Tuning a nanobody against diphthamide biosynthesis protein 3

Our starting design is a nanobody modelled against diphthamide biosynthesis protein 3 from ants (Formicidae). Every structure and binding effect here is computed, not measured.

Target: MSRLDYYDEVEIEDFEYDEDEEVYYYPCPCGDQFQISLSDLAAGEEEVTCPSCSLVIKVIYDKEIFRIKQEELERKSDKKELATQQV

Starting design: QVQLQESGGGLVQAGGSLRLSCTTSGFTDDNYTGSWFRQAPGEEREFVGAILMRNGNADYADSVKGRFTISRDNAKNTFYLQMNSLKTEDTAVYYCAAWYRYRDPSGKPYFEWYWGQGTQVTVSS

The two are predicted to dock like this:
């Protein structure tokens, strides 16, 4: 059930993305940062809580696009693992 | 050239009130967050509260909820910290800060923090 009093609603395109960790970051007013993984977005998560304070933001994004993105990454990982095993 | 300047600090008795101001310059729009922090001697800097300048939504640290209020006046490029029911524990240097989102030429977001010089608030018993 969604909160009624988010501090902010932020488009996922406004987050900074770390490709190595597969995590999106957005600064919190408290000096820490909100973070949400690609897998959480693909699972339909839309609320992020700052780890250092009580602020919560809503993430605005297309859940289907992220579900597809996650499936494509899993497909690429499966192909890479299979190729390594054939040696 | 983004600059932030605090004003309004001083000496006040416990139970009293004080209003701080943070005047900004160099921002091109209201798409930034204005924040207040404080630091007492020998302690780490502590978040006090923040306001989204574009819509006025504010939030506060638990230690100040119900006593402090943050507001803004976009026409004056200023946000405020109204401190009521002050306690000696509120004694600190108060800093205003802001963060702003930029985009590089490829459209990738990045963030910059800007800080004021600080203003002393001393609450006497």
């Amino acid at each position: 059930m969604s909160r009624l009093d988010y501090y902010d609603e932020v488009e996922i395109e406004d987050f900074e993305y770390d490709e190595d960790e597969e995590v999106y970051y957005y600064p919190c007013p408290c000096g820490d940062q909100f973070q949400i993984s690609l897998s959480d977005l693909a699972a339909g998560e839309e609320e992020v809580t700052c780890p250092s304070c009580s602020l919560v933001i809503k993430v605005i994004y297309d859940k289907e696009i992220f579900r597809i993105k996650q499936e494509e990454l899993e497909r690429k990982s499966d192909k890479k693992e299979l190729a390594t095993q054939q040696v | 050239q983004v600059q932030l300047q605090e004003s309004g600090g001083g000496l006040v008795q416990a139970g009293g009130s004080l209003r701080l101001s943070c005047t900004t310059s160099g921002f091109t729009d209201d798409n930034y967050t204005g924040s207040w922090f404080r630091q007492a001697p020998g302690e780490e800097r502590e978040f006090v509260g923040a306001i989204l300048m574009r819509n006025g939504n504010a939030d506060y640290a638990d230690s100040v909820k119900g006593r402090f209020t943050i507001s803004r006046d976009n026409a004056k490029n200023t946000f405020y910290l109204q401190m009521n029911s002050l306690k000696t524990e509120d004694t600190a240097v108060y800093y205003c800060a802001a963060w702003y989102r930029y985009r590089d030429p490829s459209g990738k977001p990045y963030f910059e923090w800007y800080w004021g010089q600080g203003t002393q608030v001393t609450v006497s018993s």

Numbering runs sequentially along each chain. Binder T33, F37, F47, A50 and W113 gather around target P29 and C30, while binder S35 hydrogen-bonds to that proline's backbone. The binder's CDR2 loop covers target Y7, D8 and L55, and CDR3 covers target D14, Y26 and P27. Each round swaps binder residues in the baseline, the best design so far.

Round 1. Does S35R leave affinity intact? Result: No, predicted affinity drops sharply. Serine in CDR1 bonds to the backbone of target P29, and with arginine no reliable pose emerges. The long side chain probably cannot fit. We keep serine.

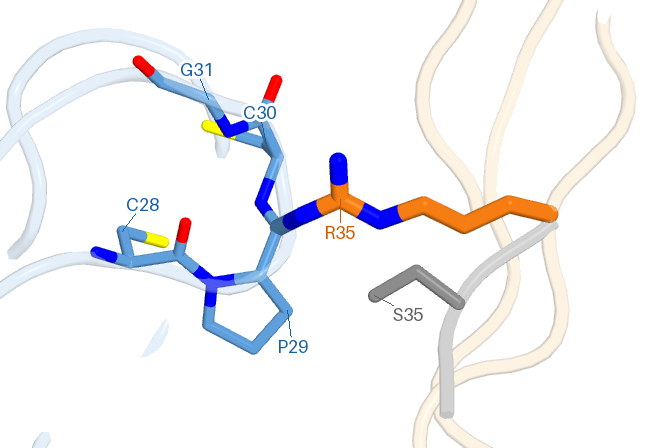
S35R beside target P29 and C30, with the old side chain gray, the new one orange and target residues blue. The close-ups each come from a single predicted structure, whose polar contacts are dashed; some don't hold up in repeat predictions, and the text doesn't count them.

Round 2. Frankly, is P109G bad news for binding? Result: Yes, modelled binding suffers. This CDR3 proline rests against target D14, whereas the glycine variant cannot be placed with confidence. Losing the side chain may cost contact and loosen the loop. The baseline stands.

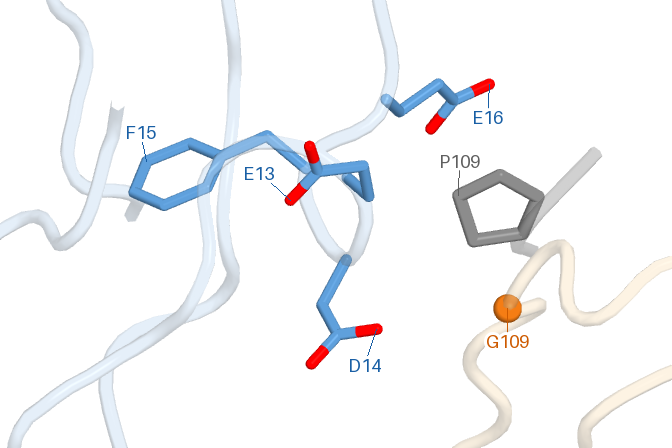
P109G laid onto the earlier pose, near target D14 and F15.

Round 3. True or false: L52R strengthens binding? Result: False; predicted binding is essentially unchanged. Like leucine, this CDR2 arginine touches target Y7 and D8, and it adds a salt bridge to the latter. But the pose shifts and binder R54 loses its own bridge there, suggesting an even trade. Leucine stays.

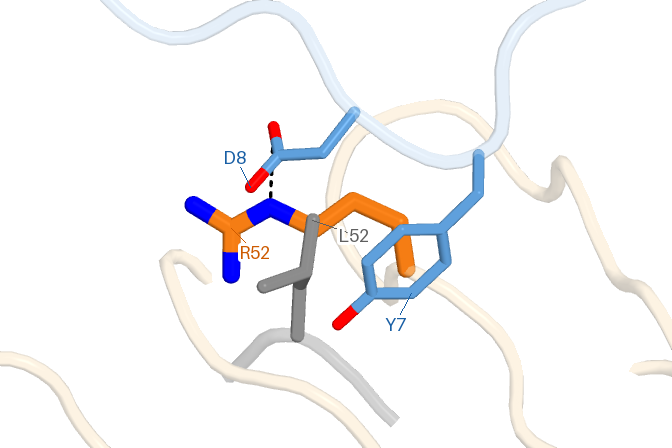
L52R beside target Y7 and D8.

Round 4. Does the nanobody bind better with A50L? Result: No, it is predicted to bind about the same. The larger CDR2 side chain keeps target P29 and reaches L55, but neighbouring contacts go, including binder F47 against target P29. Gains and losses apparently cancel, and alanine stays.

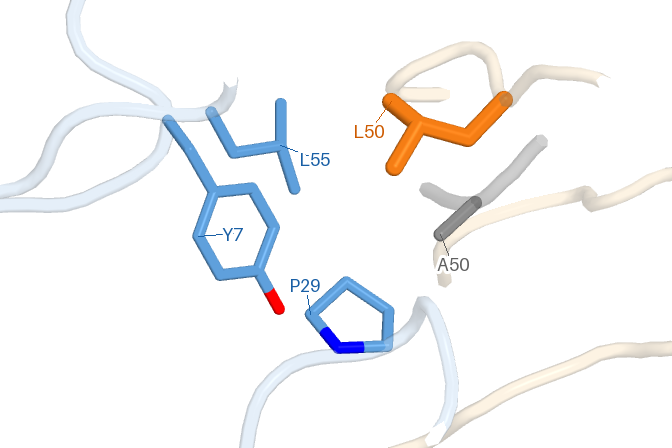
A50L among target Y7, P29 and L55.

Round 5. Now, I51E+R101Y: good idea or bad idea? Result: Bad idea; computed binding drops. Binder I51 in CDR2 only grazes target Y7, while R101 in CDR3 forms a salt bridge with target D14. With no dependable new pose, we cannot blame either swap alone. Neither is kept.

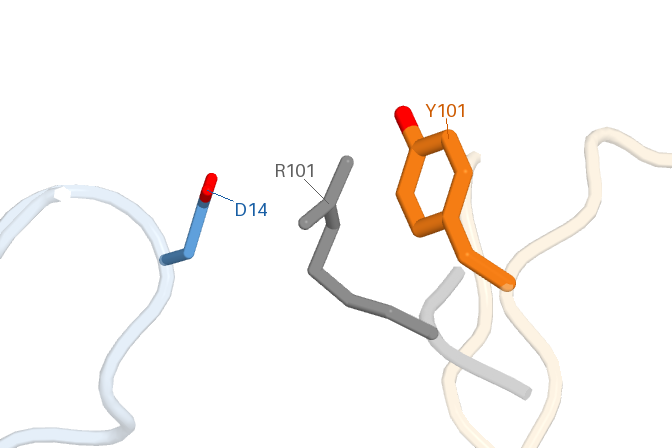
R101Y laid onto the earlier pose, near target D14.

Round 6. Does affinity survive L52N+P109E? Result: Yes, predicted affinity is about level. Asparagine adds hydrogen bonds to target D8 and the Y7 backbone. Glutamate bonds to target Y26 but, unlike proline, brings negative charge beside target D14. Repulsion may offset the new bonds. The baseline is unchanged.

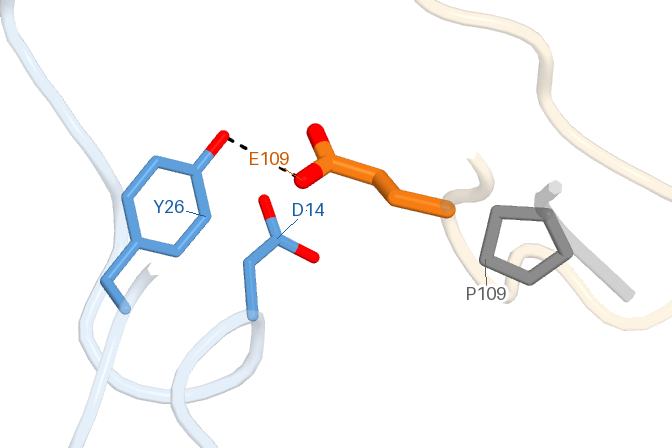
P109E near target D14 and Y26, with the old binder laid onto the new pose.

Round 7. Is W99L+R101V bad news for binding? Result: No, good news: predicted binding rises. In CDR3, leucine keeps tryptophan's contact with target P27 but leaves Y26. Valine covers that tyrosine instead of bridging to target D14, and binder N57 gains a bond to the target Y6 backbone. Compact nonpolar groups may suit the tyrosine and proline rings. Both swaps enter the baseline.

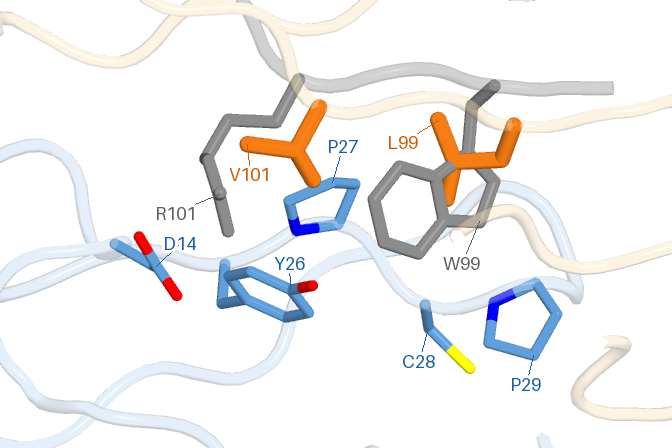
W99L+R101V beside target D14, Y26 and P27.

Round 8. True or false: S35G+L99D tightens binding? Result: False; modelled binding gets far weaker. No trustworthy pose remains. Glycine removes the hydroxyl beside target P29, and aspartate puts charge where leucine meets target P27, so either could hurt. We discard both.

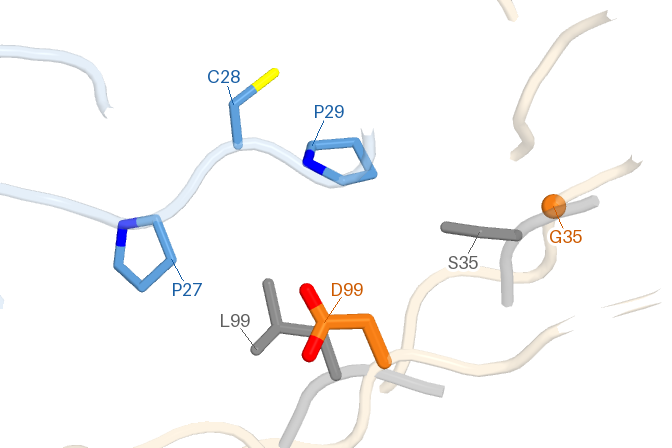
S35G+L99D near target P27, C28 and P29.

Round 9. Is binding better with S35Y? Result: No, it is predicted to be much worse. Tyrosine also has a hydroxyl, yet gives no convincing pose. As with arginine, the space by target P29 seems too tight. Serine remains.

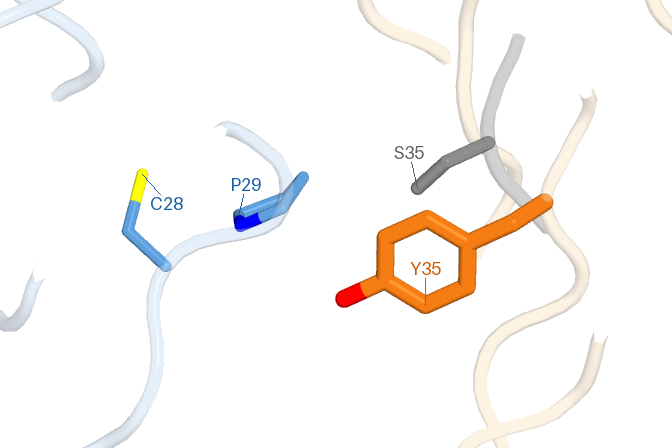
S35Y beside target C28 and P29.

Round 10. What about A50G+L52I, good idea or bad? Result: Bad idea; expected affinity falls. Isoleucine retains leucine's contacts with target Y7 and D8, but glycine loses target P29 and scarcely reaches Y7. The missing methyl may leave a gap, though the pair cannot prove it. Neither swap stays.

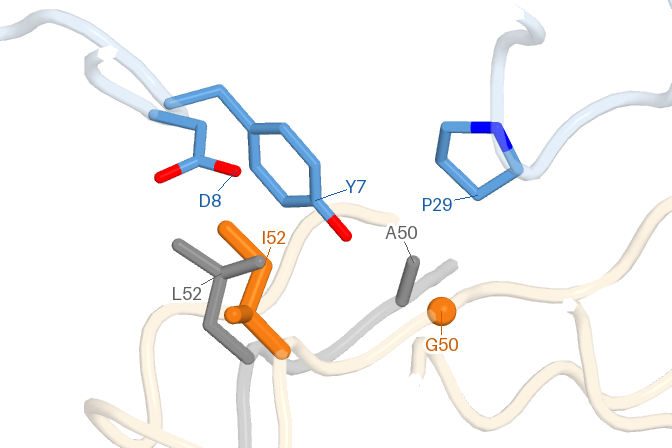
A50G+L52I beside target Y7, D8 and P29.

Round 11. Does A50L leave the current baseline's affinity intact? Result: Yes, computed affinity holds. Leucine trades target Y7 for C30 and L55 while keeping P29. The pose shifts, binder D59 bonds to target S54, and binder R54 loses its bridge to target D8. This looks like another even exchange, so we keep alanine.

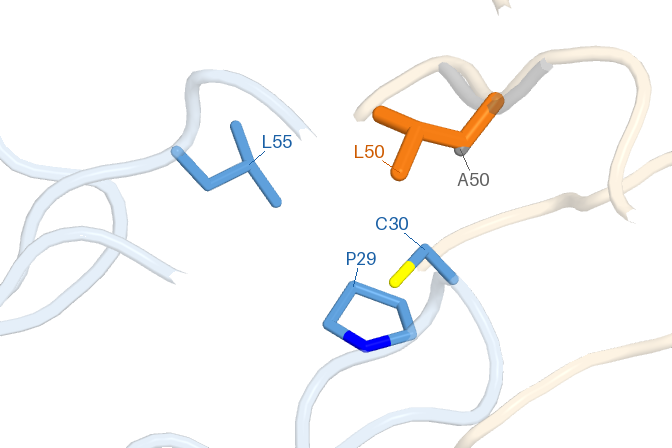
A50L near target P29, C30 and L55, with the old binder laid onto the new pose.

Round 12. Honestly, does F111M spell trouble? Result: Yes, predicted binding suffers badly. This CDR3 phenylalanine lies against target Y26 and P27, whereas methionine keeps only the proline. Binder S35 also loses its bond to target P29, so the ring may help seat the wider interface. The swap is dropped.

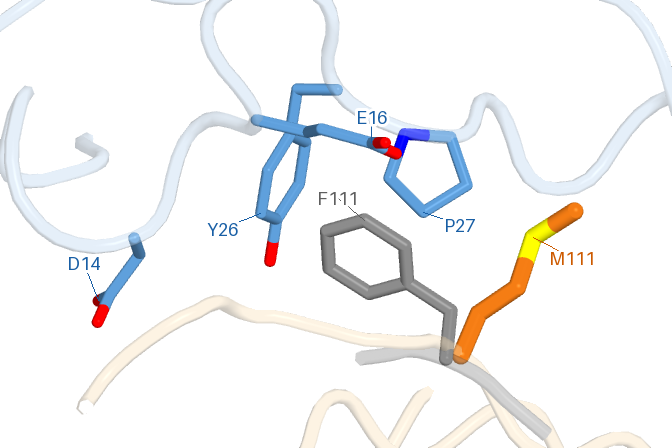
F111M beside target Y26 and P27.

Round 13. True or false: N57L+A58M improves binding? Result: False; computed binding weakens. In CDR2, leucine merely touches target Y7 where asparagine bonds to the Y6 and Y7 backbone. Methionine loses alanine's faint contact with target Y7, and the pose shifts. Lost bonds or added bulk could be responsible. The baseline stands.

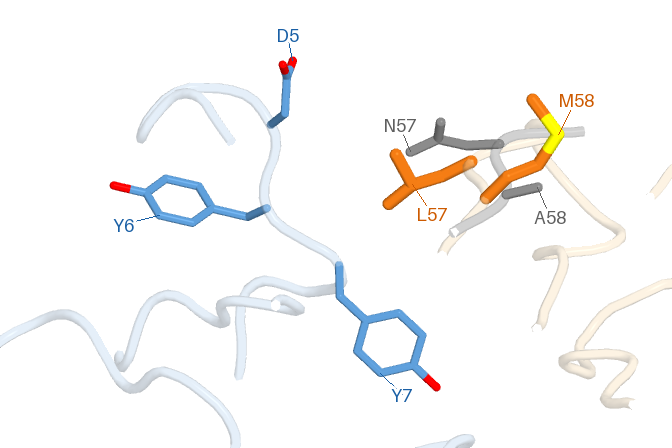
N57L+A58M near target Y6 and Y7, with the old binder laid onto the new pose.

Round 14. Does the nanobody hold its target better with P109A? Result: Yes, predicted binding improves. Alanine rests on target D14 just as proline does, so contacts do not explain the gain. Perhaps it relaxes the loop without glycine's floppiness. It joins the baseline.

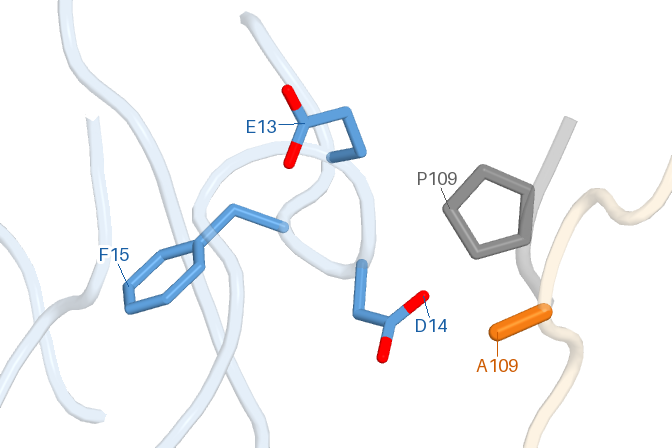
P109A beside target E13, D14 and F15.

Round 15. And Y110E+F111H, good idea or bad? Result: Good idea; modelled affinity rises. Histidine gives up target Y26, keeps P27 and hydrogen-bonds to E16, while binder R103 gains a salt bridge to target E11. These gains may outweigh placing glutamate near acidic target E16, where the old tyrosine makes no lasting contact. The pair goes forward, its credit shared.

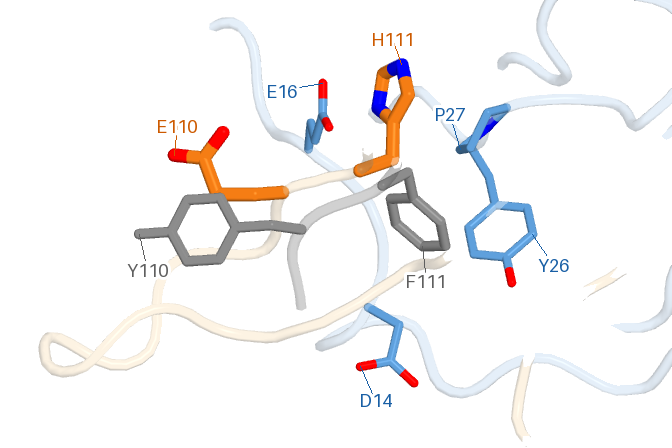
Y110E+F111H beside target E16, Y26 and P27.

Round 16. Does A109K+H111F preserve affinity? Result: No, predicted affinity drops. Lysine adds a salt bridge to target D14 and a hydrogen bond to Y26. Phenylalanine regains target Y26 but forfeits the E16 bond. Binder L99 and V101 lose their hold on the target Y26–P27 patch, which may cost more than the new bonds repay. We keep neither swap.

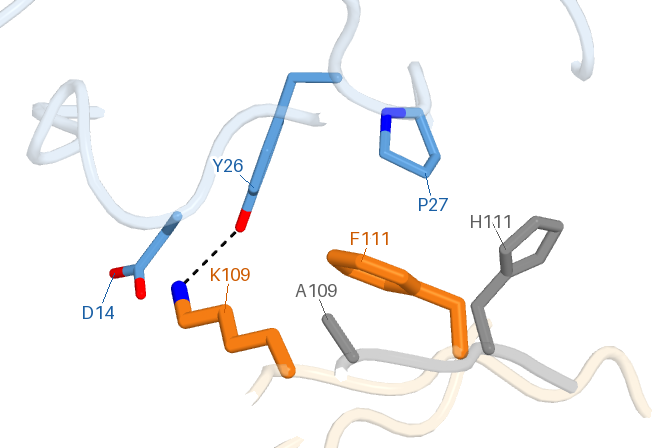
A109K+H111F near target D14, Y26 and P27, with the old binder laid onto the new pose.

Round 17. Is N57G bad news for binding? Result: No, the prediction is neutral. Glycine loses the bonds to the target Y6 and Y7 backbone and only brushes Y7. Those bonds thus seem dispensable, making bulk or the shifted pose a likelier explanation for round 13. Asparagine stays.

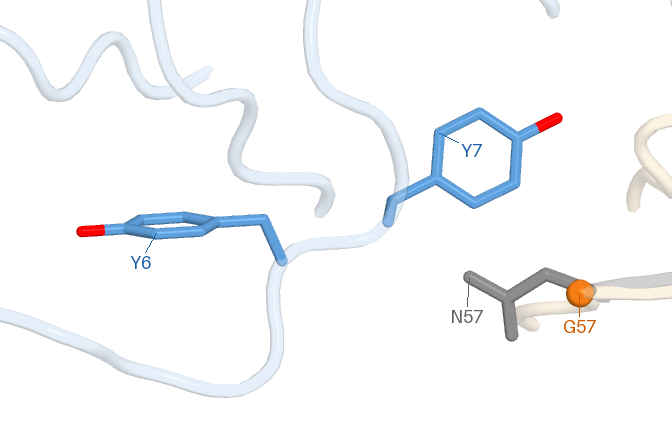
N57G beside target Y6 and Y7.

The best design carries W99L+R101V+P109A+Y110E+F111H. Its modelled interface is confident, and it is predicted to bind far better than the start.

Final design: QVQLQESGGGLVQAGGSLRLSCTTSGFTDDNYTGSWFRQAPGEEREFVGAILMRNGNADYADSVKGRFTISRDNAKNTFYLQMNSLKTEDTAVYYCAALYVYRDPSGKAEHEWYWGQGTQVTVSS

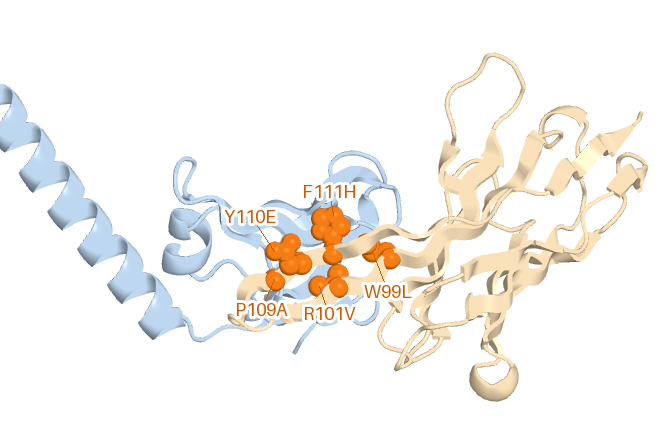
The whole final complex, with the target pale blue, the binder pale orange and the changed side chains as orange spheres.

So what does this target want? The predictions favor a snug cradle for target P29 and C30, with small, hydrogen-bonding binder S35 alongside aromatic F37, F47 and W113. Over target Y26 and P27, they favor compact nonpolar side chains together at binder 99 and 101, plus a ring at 111, best as histidine paired with E110. Alanine at binder 109 suits the surface by target D14, while binder R54 and R103 meet the acidic target residues D8, E11 and D14.

They argue against bulk at binder 35, glycine at 109 and methionine at 111, and, less cleanly, against charge at 99 or glycine at 50. Extra salt bridges and larger side chains bring no predicted gain here when they displace contacts already in place.